Designing a minibinder against a Skermanella SleB domain protein

The target is the cell wall hydrolase SleB domain-containing protein from Skermanella.

Target sequence, possibly a single domain: MSGRRLTPQPDAEATGGAGPAGPGADIELFARTLWSEAAGESLRGIEAVAAVVMNRAATLTEGAIDDACRSFACWSPDNPDLARIADLKAGAGSAAELLFTTCLRIARRAVAGLLEDLTGGATHYHDRSTLPDWTTGREMAAEIGSRLFYKGLPDKGLPDDEGGKDKGGGPRVPS

Starting binder sequence: NNYDIALKDLDESEEYDVGLLRAIKKGSENTETLREILESDLKFVSKHRGVDPKDLLKEVEERAKQ

Co-folded model of the target and the binder:
């Protein structure tokens, strides 16, 4: 499962839905990332994180969507919720299943280019209850739900958050 | 965009919308978010099938009773 290659495709494949695994975007990875980052948010909050994934991917090379997803803290080997994230199931029988199905649908639409970017081009966000060092010198682009969204830094950026700047992974995203 | 993605979502939308409405009626946690999702999906289906969202909601409501 680790190391899958992701390339955007006109006919984006839904790995977790019914489609085969393929060279395009890994829809299930994307949906699990959305669930992990935003299932407690409003619908707009989930869509906002999906836009951030796509905006990060646009700054990367081939395989960009998968790389953007894997940069989120929910995929850290130390995350105690990895088994729960892996066990998420699509369906219509419970609120949890419905929310994961929603994440799958949003992921598919984002990959197909059908998702409006509510964040104004943001590549970073943090919970309003925190103030990460990487916010220095960045313009806040949007406030959606519990989160503040920011556009990335220019090349030759500030020295304070170098790890997240170059890797499609965002800042150290608060949990 | 992918036409095949839209068709897949449309084919699954009735069961999905019924599930959303049932979860809302049960008072599930996240009810406001589930309502947002249902409203968004009814608009999506209405746009692609040319059916009034209010008529779609009535169909969903009838199915949710079963």
């Amino acid at each position: 499962m680790s190391g899958r290659r992701l390339t955007p495709q006109p006919d984006a494949e839904a790995t977790g839905g019914a489609g085969p695994a393929g060279p395009g975007a890994d829809i299930e990875l994307f949906a699990r990332t959305l669930w992990s980052e935003a299932a407690g948010e409003s619908l707009r909050g989930i869509e906002a994180v999906a836009a951030v994934v796509m905006n990060r991917a646009a700054t990367l090379t081939e395989g960009a969507i998968d790389d953007a997803c894997r940069s989120f803290a929910c995929w850290s080997p130390d995350n105690p919720d990895l088994a729960r994230i892996a066990d998420l199931k699509a369906g219509a029988g419970s609120a949890a299943e419905l929310l994961f199905t929603t994440c799958l649908r949003i992921a598919r639409r984002a990959v197909a280019g059908l998702l409006e970017d509510l964040t104004g081009g943001a590549t970073h966000y943090h919970d309003r209850s925190t103030l990460p060092d990487w916010t220095t010198g960045r313009e806040m682009a949007a406030e959606i739900g519990s989160r503040l969204f920011y556009k990335g830094l220019p090349d030759k950026g500030l020295p304070d958050d170098e790890g997240g700047k170059d890797k499609g992974g965002g800042p150290r995203v608060p949990s | 965009n992918n036409y095949d993605i839209a068709l897949k979502d449309l084919d699954e939308s009735e069961e999905y919308d019924v599930g959303l409405l049932r979860a809302i009626k049960k008072g599930s946690e996240n009810t406001e978010t589930l309502r947002e999702i249902l409203e968004s999906d009814l608009k999506f289906v209405s746009k692609h099938r040319g059916v009034d969202p209010k008529d779609l909601l009535k169909e969903v409501e009838e199915r949710a009773k079963q």

All structures and binding outcomes here are computed predictions, and none has been checked by experiment.

Step 1. In the starting binder, Glu15 grazes target Ala92, while Glu36 rests against target Leu43 and hydrogen bonds to its backbone. What do Glu15Val and Glu36Trp do?

Result: They are predicted to diminish binding greatly, so the starting design remains the running best. The binder moves, and neither new residue keeps a stable contact. Losing the backbone hydrogen bond may contribute, though the two mutations cannot be judged separately.

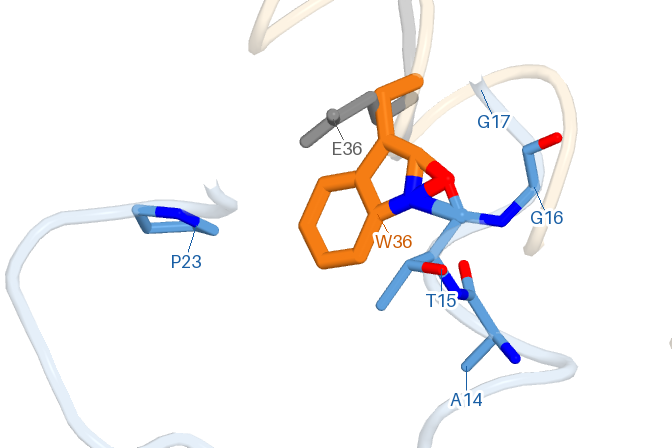
Binder Glu36Trp with target Ala14, Thr15, Gly16, Gly17 and Pro23, showing the old side chain in gray, the new in orange and target residues in blue. These views use one predicted model apiece and draw its polar contacts as dashes; the text counts only contacts that most of the models share.

Step 2. On the binder's second helix, Glu15 brushes target Ala92, and Gly19 lightly meets target Ala92 and Leu98. What follows from Glu15Leu with Gly19Phe?

Result: Predicted binding is sharply diminished, and the pair is dropped. Neither new side chain settles on the target, and the repositioned binder loses contacts with target Arg105, Leu98 and Ser42. A phenyl ring may be too large for the space beside glycine.

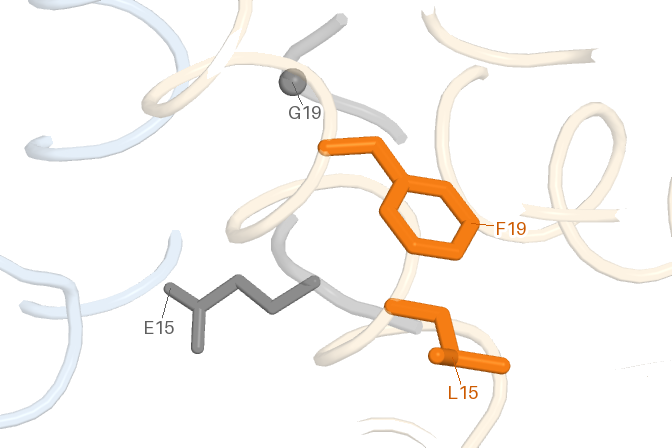
The binder mutations Gly19Phe and Glu15Leu in close-up.

Step 3. Binder Leu20 lies against target Leu98, and binder Glu36, on the third helix, bonds to the backbone of target Leu43. How do Leu20Pro and Glu36Asp fare?

Result: The pair is predicted to diminish binding severely and is discarded. The binder cannot be placed reliably on the target. Proline probably disturbs the second helix, and aspartate keeps the charge of glutamate but may lack the reach.

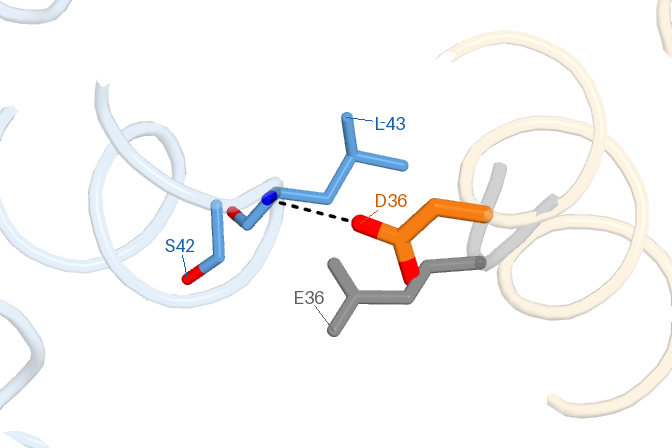
Binder Glu36Asp with target Ser42 and Leu43.

Step 4. Asp9, on the binder's first helix, forms salt bridges with target Arg105, Arg108 and Arg109, plus a backbone hydrogen bond with Arg105. Binder Leu34 touches target Leu99. What happens with Asp9Arg and Leu34Ile?

Result: Binding is expected to diminish greatly, and the running best stands. No dependable bound arrangement emerges. A likely cause is the positive charge placed among target arginines, although the isoleucine could also matter.

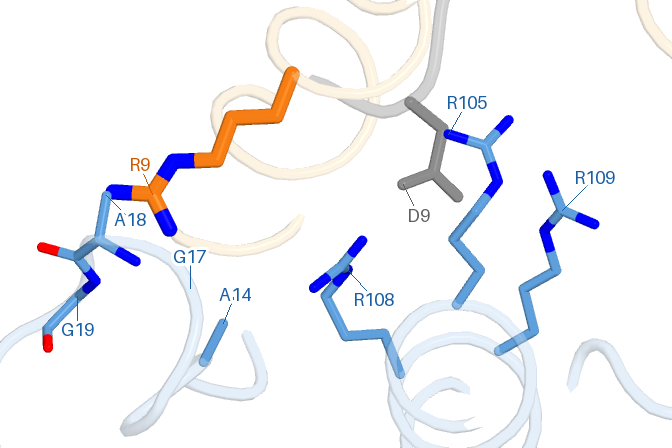
Binder Asp9Arg with target residues including Arg105, Arg108 and Arg109.

Step 5. Binder Leu20 contacts target Leu98, and binder Glu36 hydrogen bonds to target Leu43. What is the effect of Leu20Val and Glu36Thr?

Result: They strongly diminish predicted binding and are not kept. The binder's position becomes uncertain. Both replacements are shorter and branch near the backbone, so they may fall short of the target and suit their helices less well.

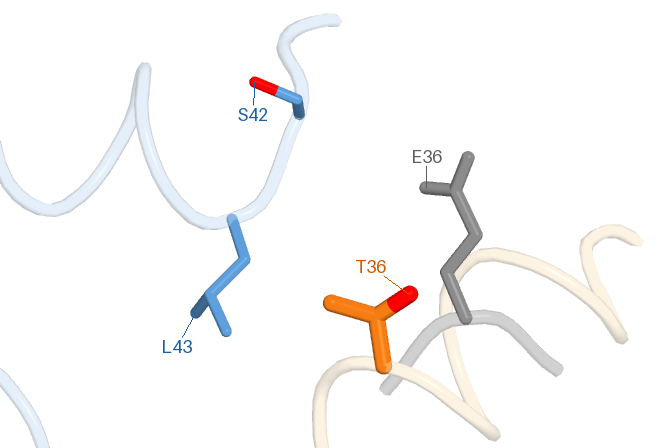
Binder Glu36Thr with target Ser42 and Leu43.

Step 6. Binder Tyr16 lies across target Leu98, Thr101 and Arg105 and hydrogen bonds to target Thr102. On the third helix, binder Leu34 meets target Leu99. What do Tyr16Phe and Leu34Phe bring?

Result: They are predicted to boost binding, and this design becomes the running best. Phe16 gives up the hydrogen bond but still nestles against target Leu98, Thr101, Thr102 and Arg105. Phe34 reaches target Ala95 and Leu98 as well as Leu99. Fuller nonpolar coverage of this patch is a plausible reason, with neither mutation tested alone.

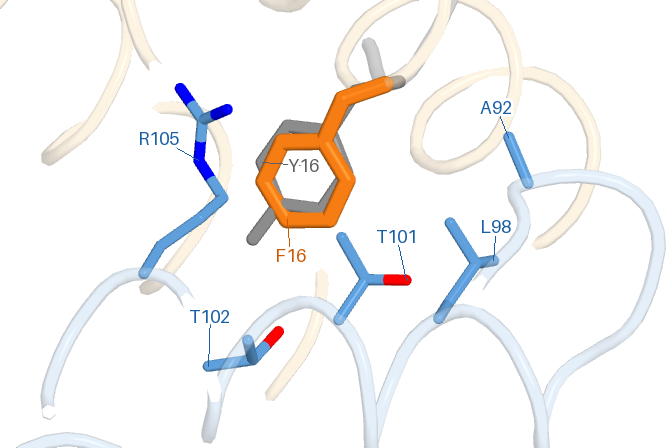
Binder Tyr16Phe with target Ala92, Leu98, Thr101, Thr102 and Arg105.

Step 7. In the running best, binder Asp41 forms salt bridges with target Arg105 and Arg109, and binder Phe44 leans on that same Arg109. How do Asp41Ile and Phe44Leu compare?

Result: Modelled binding diminishes steeply, and the pair is set aside. There is no trustworthy placement from which to read contacts. Isoleucine cannot pair with arginine's charge, which may explain the loss, but this step does not separate the mutations.

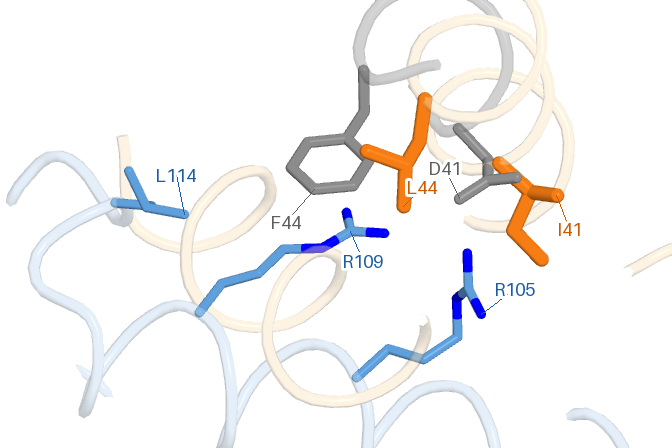
Binder Asp41Ile and Phe44Leu with target Arg105, Arg109 and Leu114.

Step 8. Binder Leu20 presses on target Leu98, which binder Ala23, a helical turn away, only skims. What comes of Leu20His and Ala23Asn?

Result: The mutations are predicted to diminish binding greatly, leaving the running best unchanged. The complex has no reliable geometry. Polar side chains are probably poor partners for target Leu98, whose side chain offers no hydrogen bonds to replace those with water.

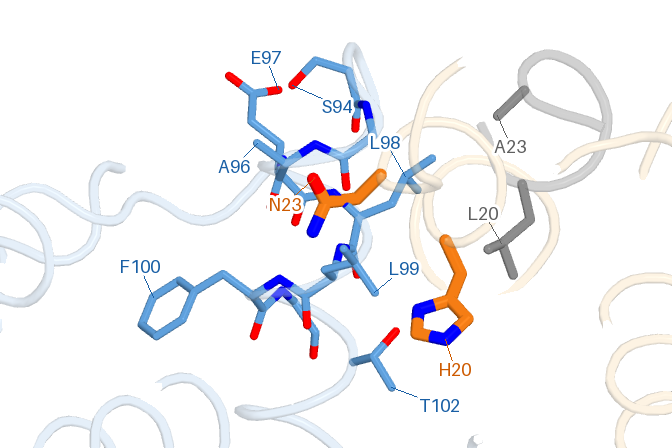
Binder Ala23Asn and Leu20His with the target stretch from Ser94 to Thr102.

Step 9. Asn30, in a binder loop, grazes target Ala95 and Leu99, while binder Asp41 pairs with target Arg105 and Arg109. What do Asn30Asp and Asp41Arg do?

Result: Predicted binding is much diminished, so neither is retained. The binder shifts, both new residues lack lasting contacts, and binder Asp9 loses its hold on target Arg105 and Arg108. Repulsion between the new arginine and the target's arginines could be responsible.

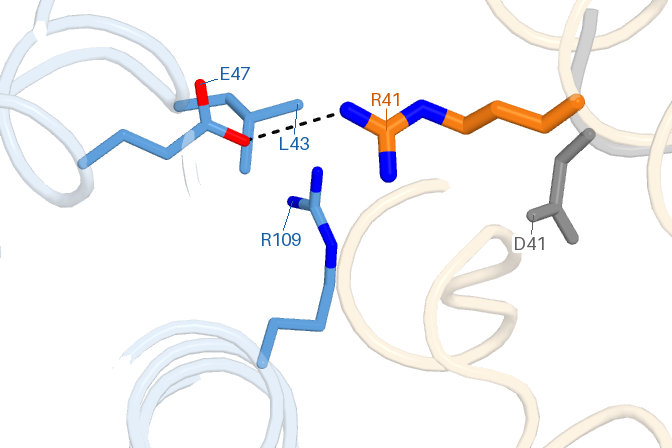
Binder Asp41Arg with target Leu43, Glu47 and Arg109.

Step 10. Binder Gly19 brushes target Ala92 and Leu98, and binder Phe34 covers target Ala95, Leu98 and Leu99. What happens with Gly19Ala and Phe34Leu?

Result: Predicted binding is about level, and the running best keeps Gly19 and Phe34. Ala19 settles against target Ala92, Leu34 only skims target Ala95 and Leu98, and binder Asp9 loses its salt bridge to target Arg109. The gain and losses may offset each other, or each may matter little.

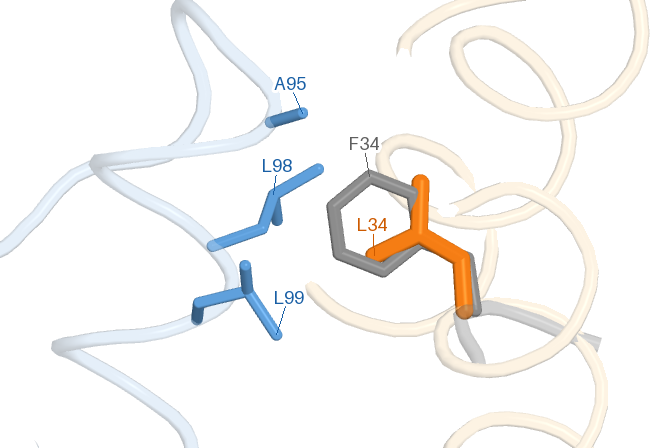
Binder Phe34Leu with target Ala95, Leu98 and Leu99.

Step 11. Binder Ala6 makes faint contact with target Leu114, as binder Thr33 does with target Glu41, Ser42 and Leu43. How do Ala6Val and Thr33Asn fare?

Result: They are expected to diminish binding markedly and are dropped. The binder has no well-defined position on the target. The light contacts of the original residues do not explain so large a change.

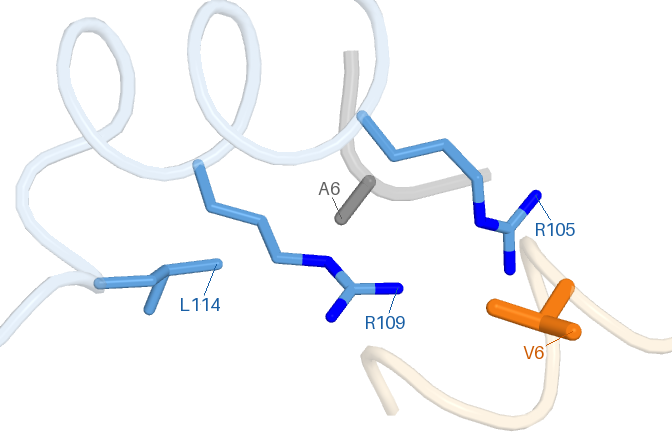
Binder Ala6Val with target Arg105, Arg109 and Leu114.

Step 12. Binder Leu20 sits on target Leu98, and binder Thr33 just reaches target Glu41, Ser42 and Leu43. What follows from Leu20Tyr and Thr33Leu?

Result: Computed binding diminishes greatly, and the running best holds. Tyr20 spans target Leu98, Thr101, Thr102 and Arg105, hydrogen bonding to Thr102, while Leu33 meets target Ser42 and Leu43. The binder shifts, bringing its Ala23 and Ile24 onto the target but breaking links from its Asp9 to target Arg105 and Arg109. The added packing apparently fails to repay that loss.

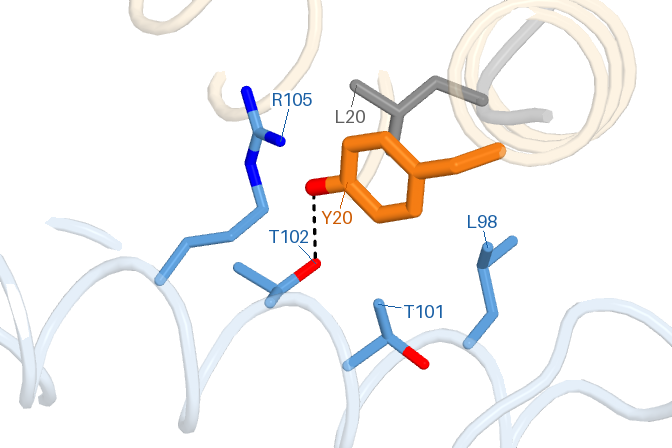
Binder Leu20Tyr with target Leu98, Thr101, Thr102 and Arg105.

Step 13. Binder Asp9 has a backbone hydrogen bond with target Arg105 and salt bridges with target Arg108 and Arg109. Glu12, in a binder loop, grazes target Arg105. What do Asp9Asn and Glu12Gln do?

Result: They are predicted to diminish binding sharply and are rejected. No credible bound position is found. The amides keep roughly the shapes of the acids, suggesting that negative charge itself matters near these arginines.

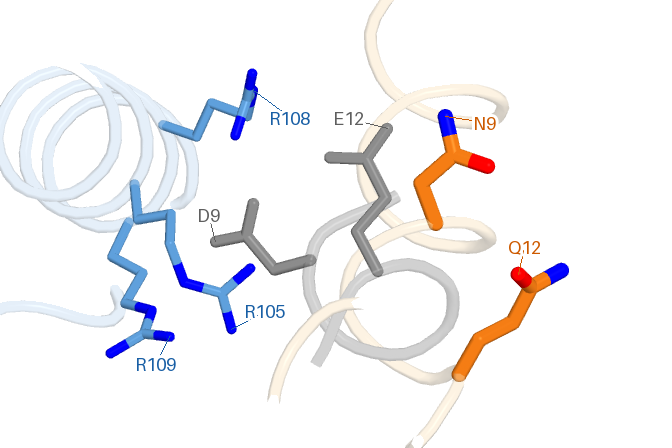
Binder Asp9Asn and Glu12Gln with target Arg105, Arg108 and Arg109.

Step 14. Binder Glu15 lightly touches target Ala92, and binder Asn30 skims target Ala95 and Leu99. What is the effect of Glu15Pro with Asn30Gln?

Result: Predicted binding diminishes by a wide margin, and both mutations are left behind. The binder changes position, with neither new residue steadily engaged. Proline might distort the second helix beside binder Phe16, but the contacts give no clear explanation.

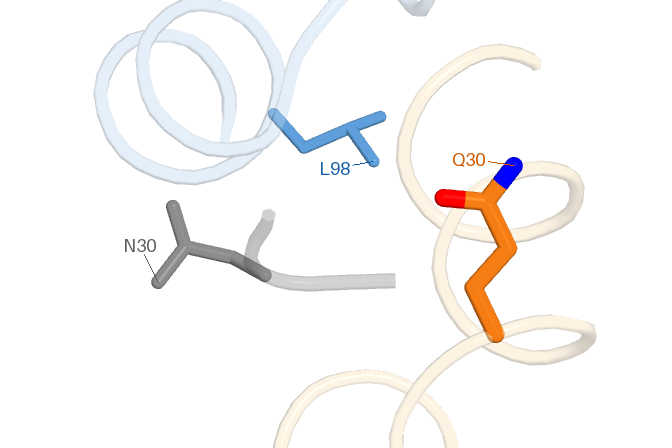
Binder Asn30Gln with target Leu98.

Step 15. Binder Glu15 brushes target Ala92, while binder Leu20 rests on target Leu98. How do Glu15Gln and Leu20Phe compare with the running best?

Result: They greatly diminish modelled binding and are not carried forward. Gln15 has no stable partner. Phe20 still meets target Leu98 and binder Glu12 gains a salt bridge with target Arg108, but binder Phe16 loses target Leu98 and Thr102. The larger residue at position 20 may crowd its neighbor off the patch.

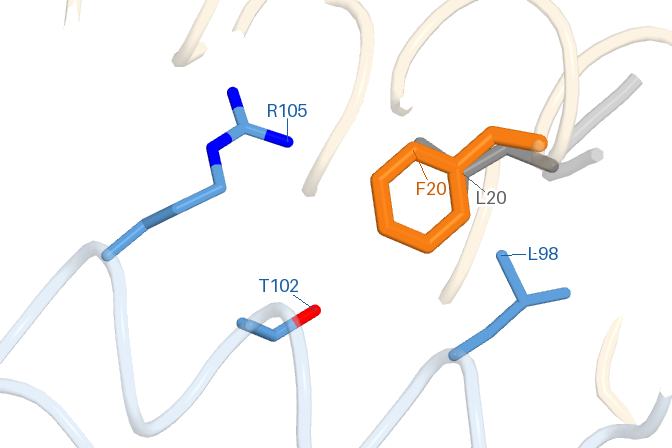
Binder Leu20Phe with target Leu98, Thr102 and Arg105.

Step 16. On the first helix, binder Asn2 grazes target Val111 and Ala112, and binder Lys8 lies against target Arg108, positive charge near positive charge. What comes of Asn2Lys and Lys8Tyr?

Result: The pair is predicted to diminish binding, so the running best stays. Lys2 rests on target Ala112 and Leu114, and Tyr8 keeps the contact with target Arg108 without the like charge. These seemingly favorable contacts do not account for the decline.

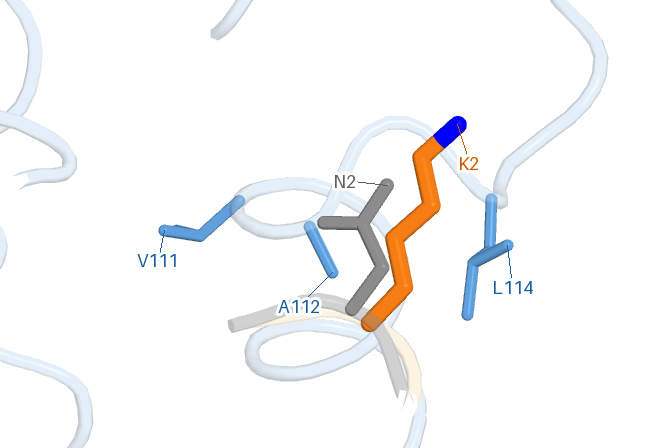
Binder Asn2Lys with target Val111, Ala112 and Leu114.

Step 17. On the third helix, binder Phe44 leans on target Arg109, and binder Arg49 has no consistent contact with the target. What happens with Phe44Leu and Arg49Lys?

Result: Together they boost predicted binding and join the running best. Leu44 still touches target Arg109, and Lys49 stays unengaged. Binder Asp9 gains packing against target Arg108, while binder Asp9 and Asp41 lose their salt bridges to target Arg109, so the contacts do not readily explain the gain. Since leucine is accepted here, Asp41Ile is the likelier cause of the loss in step 7.

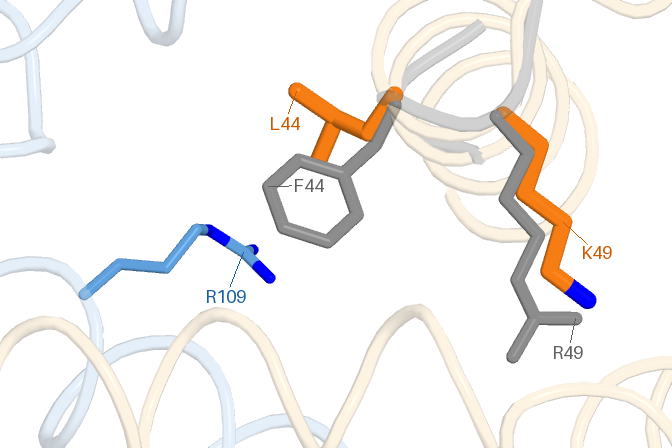
Binder Phe44Leu and Arg49Lys with target Arg109.

Step 18. Binder Asp9 now has a backbone hydrogen bond with target Arg105 and a salt bridge with target Arg108, and lies against both. Binder Phe16 covers target Leu98, Thr101, Thr102 and Arg105. What do Asp9Gln and Phe16Glu bring?

Result: Binding is predicted to diminish greatly, and the pair is discarded. The binder cannot be positioned with any certainty. Glutamine cannot form the salt bridge, and glutamate is probably costly to bury against target Leu98, even with an arginine nearby.

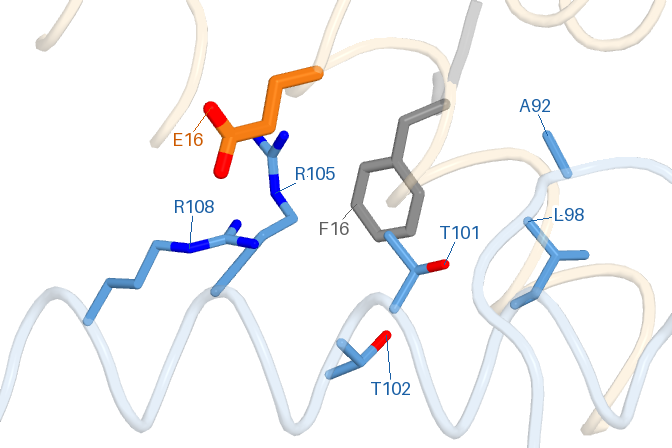
Binder Phe16Glu with target Ala92, Leu98, Thr101, Thr102, Arg105 and Arg108.

The best design overall comes from step 17 and carries Tyr16Phe, Leu34Phe, Phe44Leu and Arg49Lys. Together these are predicted to boost binding over the starting design, and the interface is modelled with confidence.

Final binder sequence: NNYDIALKDLDESEEFDVGLLRAIKKGSENTETFREILESDLKLVSKHKGVDPKDLLKEVEERAKQ

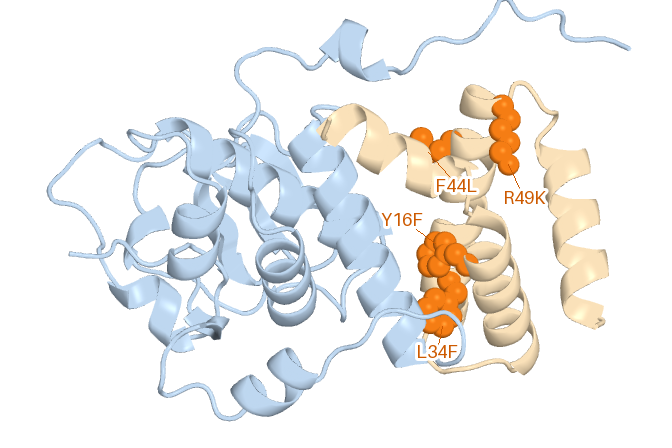
The whole final complex, with the target pale blue, the binder pale orange and side chains that differ from the start as orange spheres.

The predictions favor acidic side chains facing the target's Arg105, Arg108 and Arg109. In the final design, binder Asp9 pairs with target Arg108 and binder Asp41 with target Arg105, while binder Leu44 lies against target Arg109. Every step that neutralizes or reverses either aspartate greatly diminishes predicted binding.

They also favor nonpolar side chains of fitting size over target Ala95, Leu98, Leu99 and Thr102, supplied by binder Phe16, Leu20, Phe34 and Ile37. Position 34 also accepts leucine when paired with Ala19, whereas every design that replaces Leu20 fares far worse. Beside this patch, binder Glu36 hydrogen bonds to the backbone of target Leu43 and Arg44, a role that appears to suit a long, flexible acid.

The predictions argue against positive or neutral residues at binder positions 9 and 41, charged or polar replacements facing target Leu98, rings at binder positions 19 and 20, and proline in the second helix. They also favor keeping binder Glu15, despite its slight contact. Because all mutations come in pairs, these preferences for individual positions remain inferences.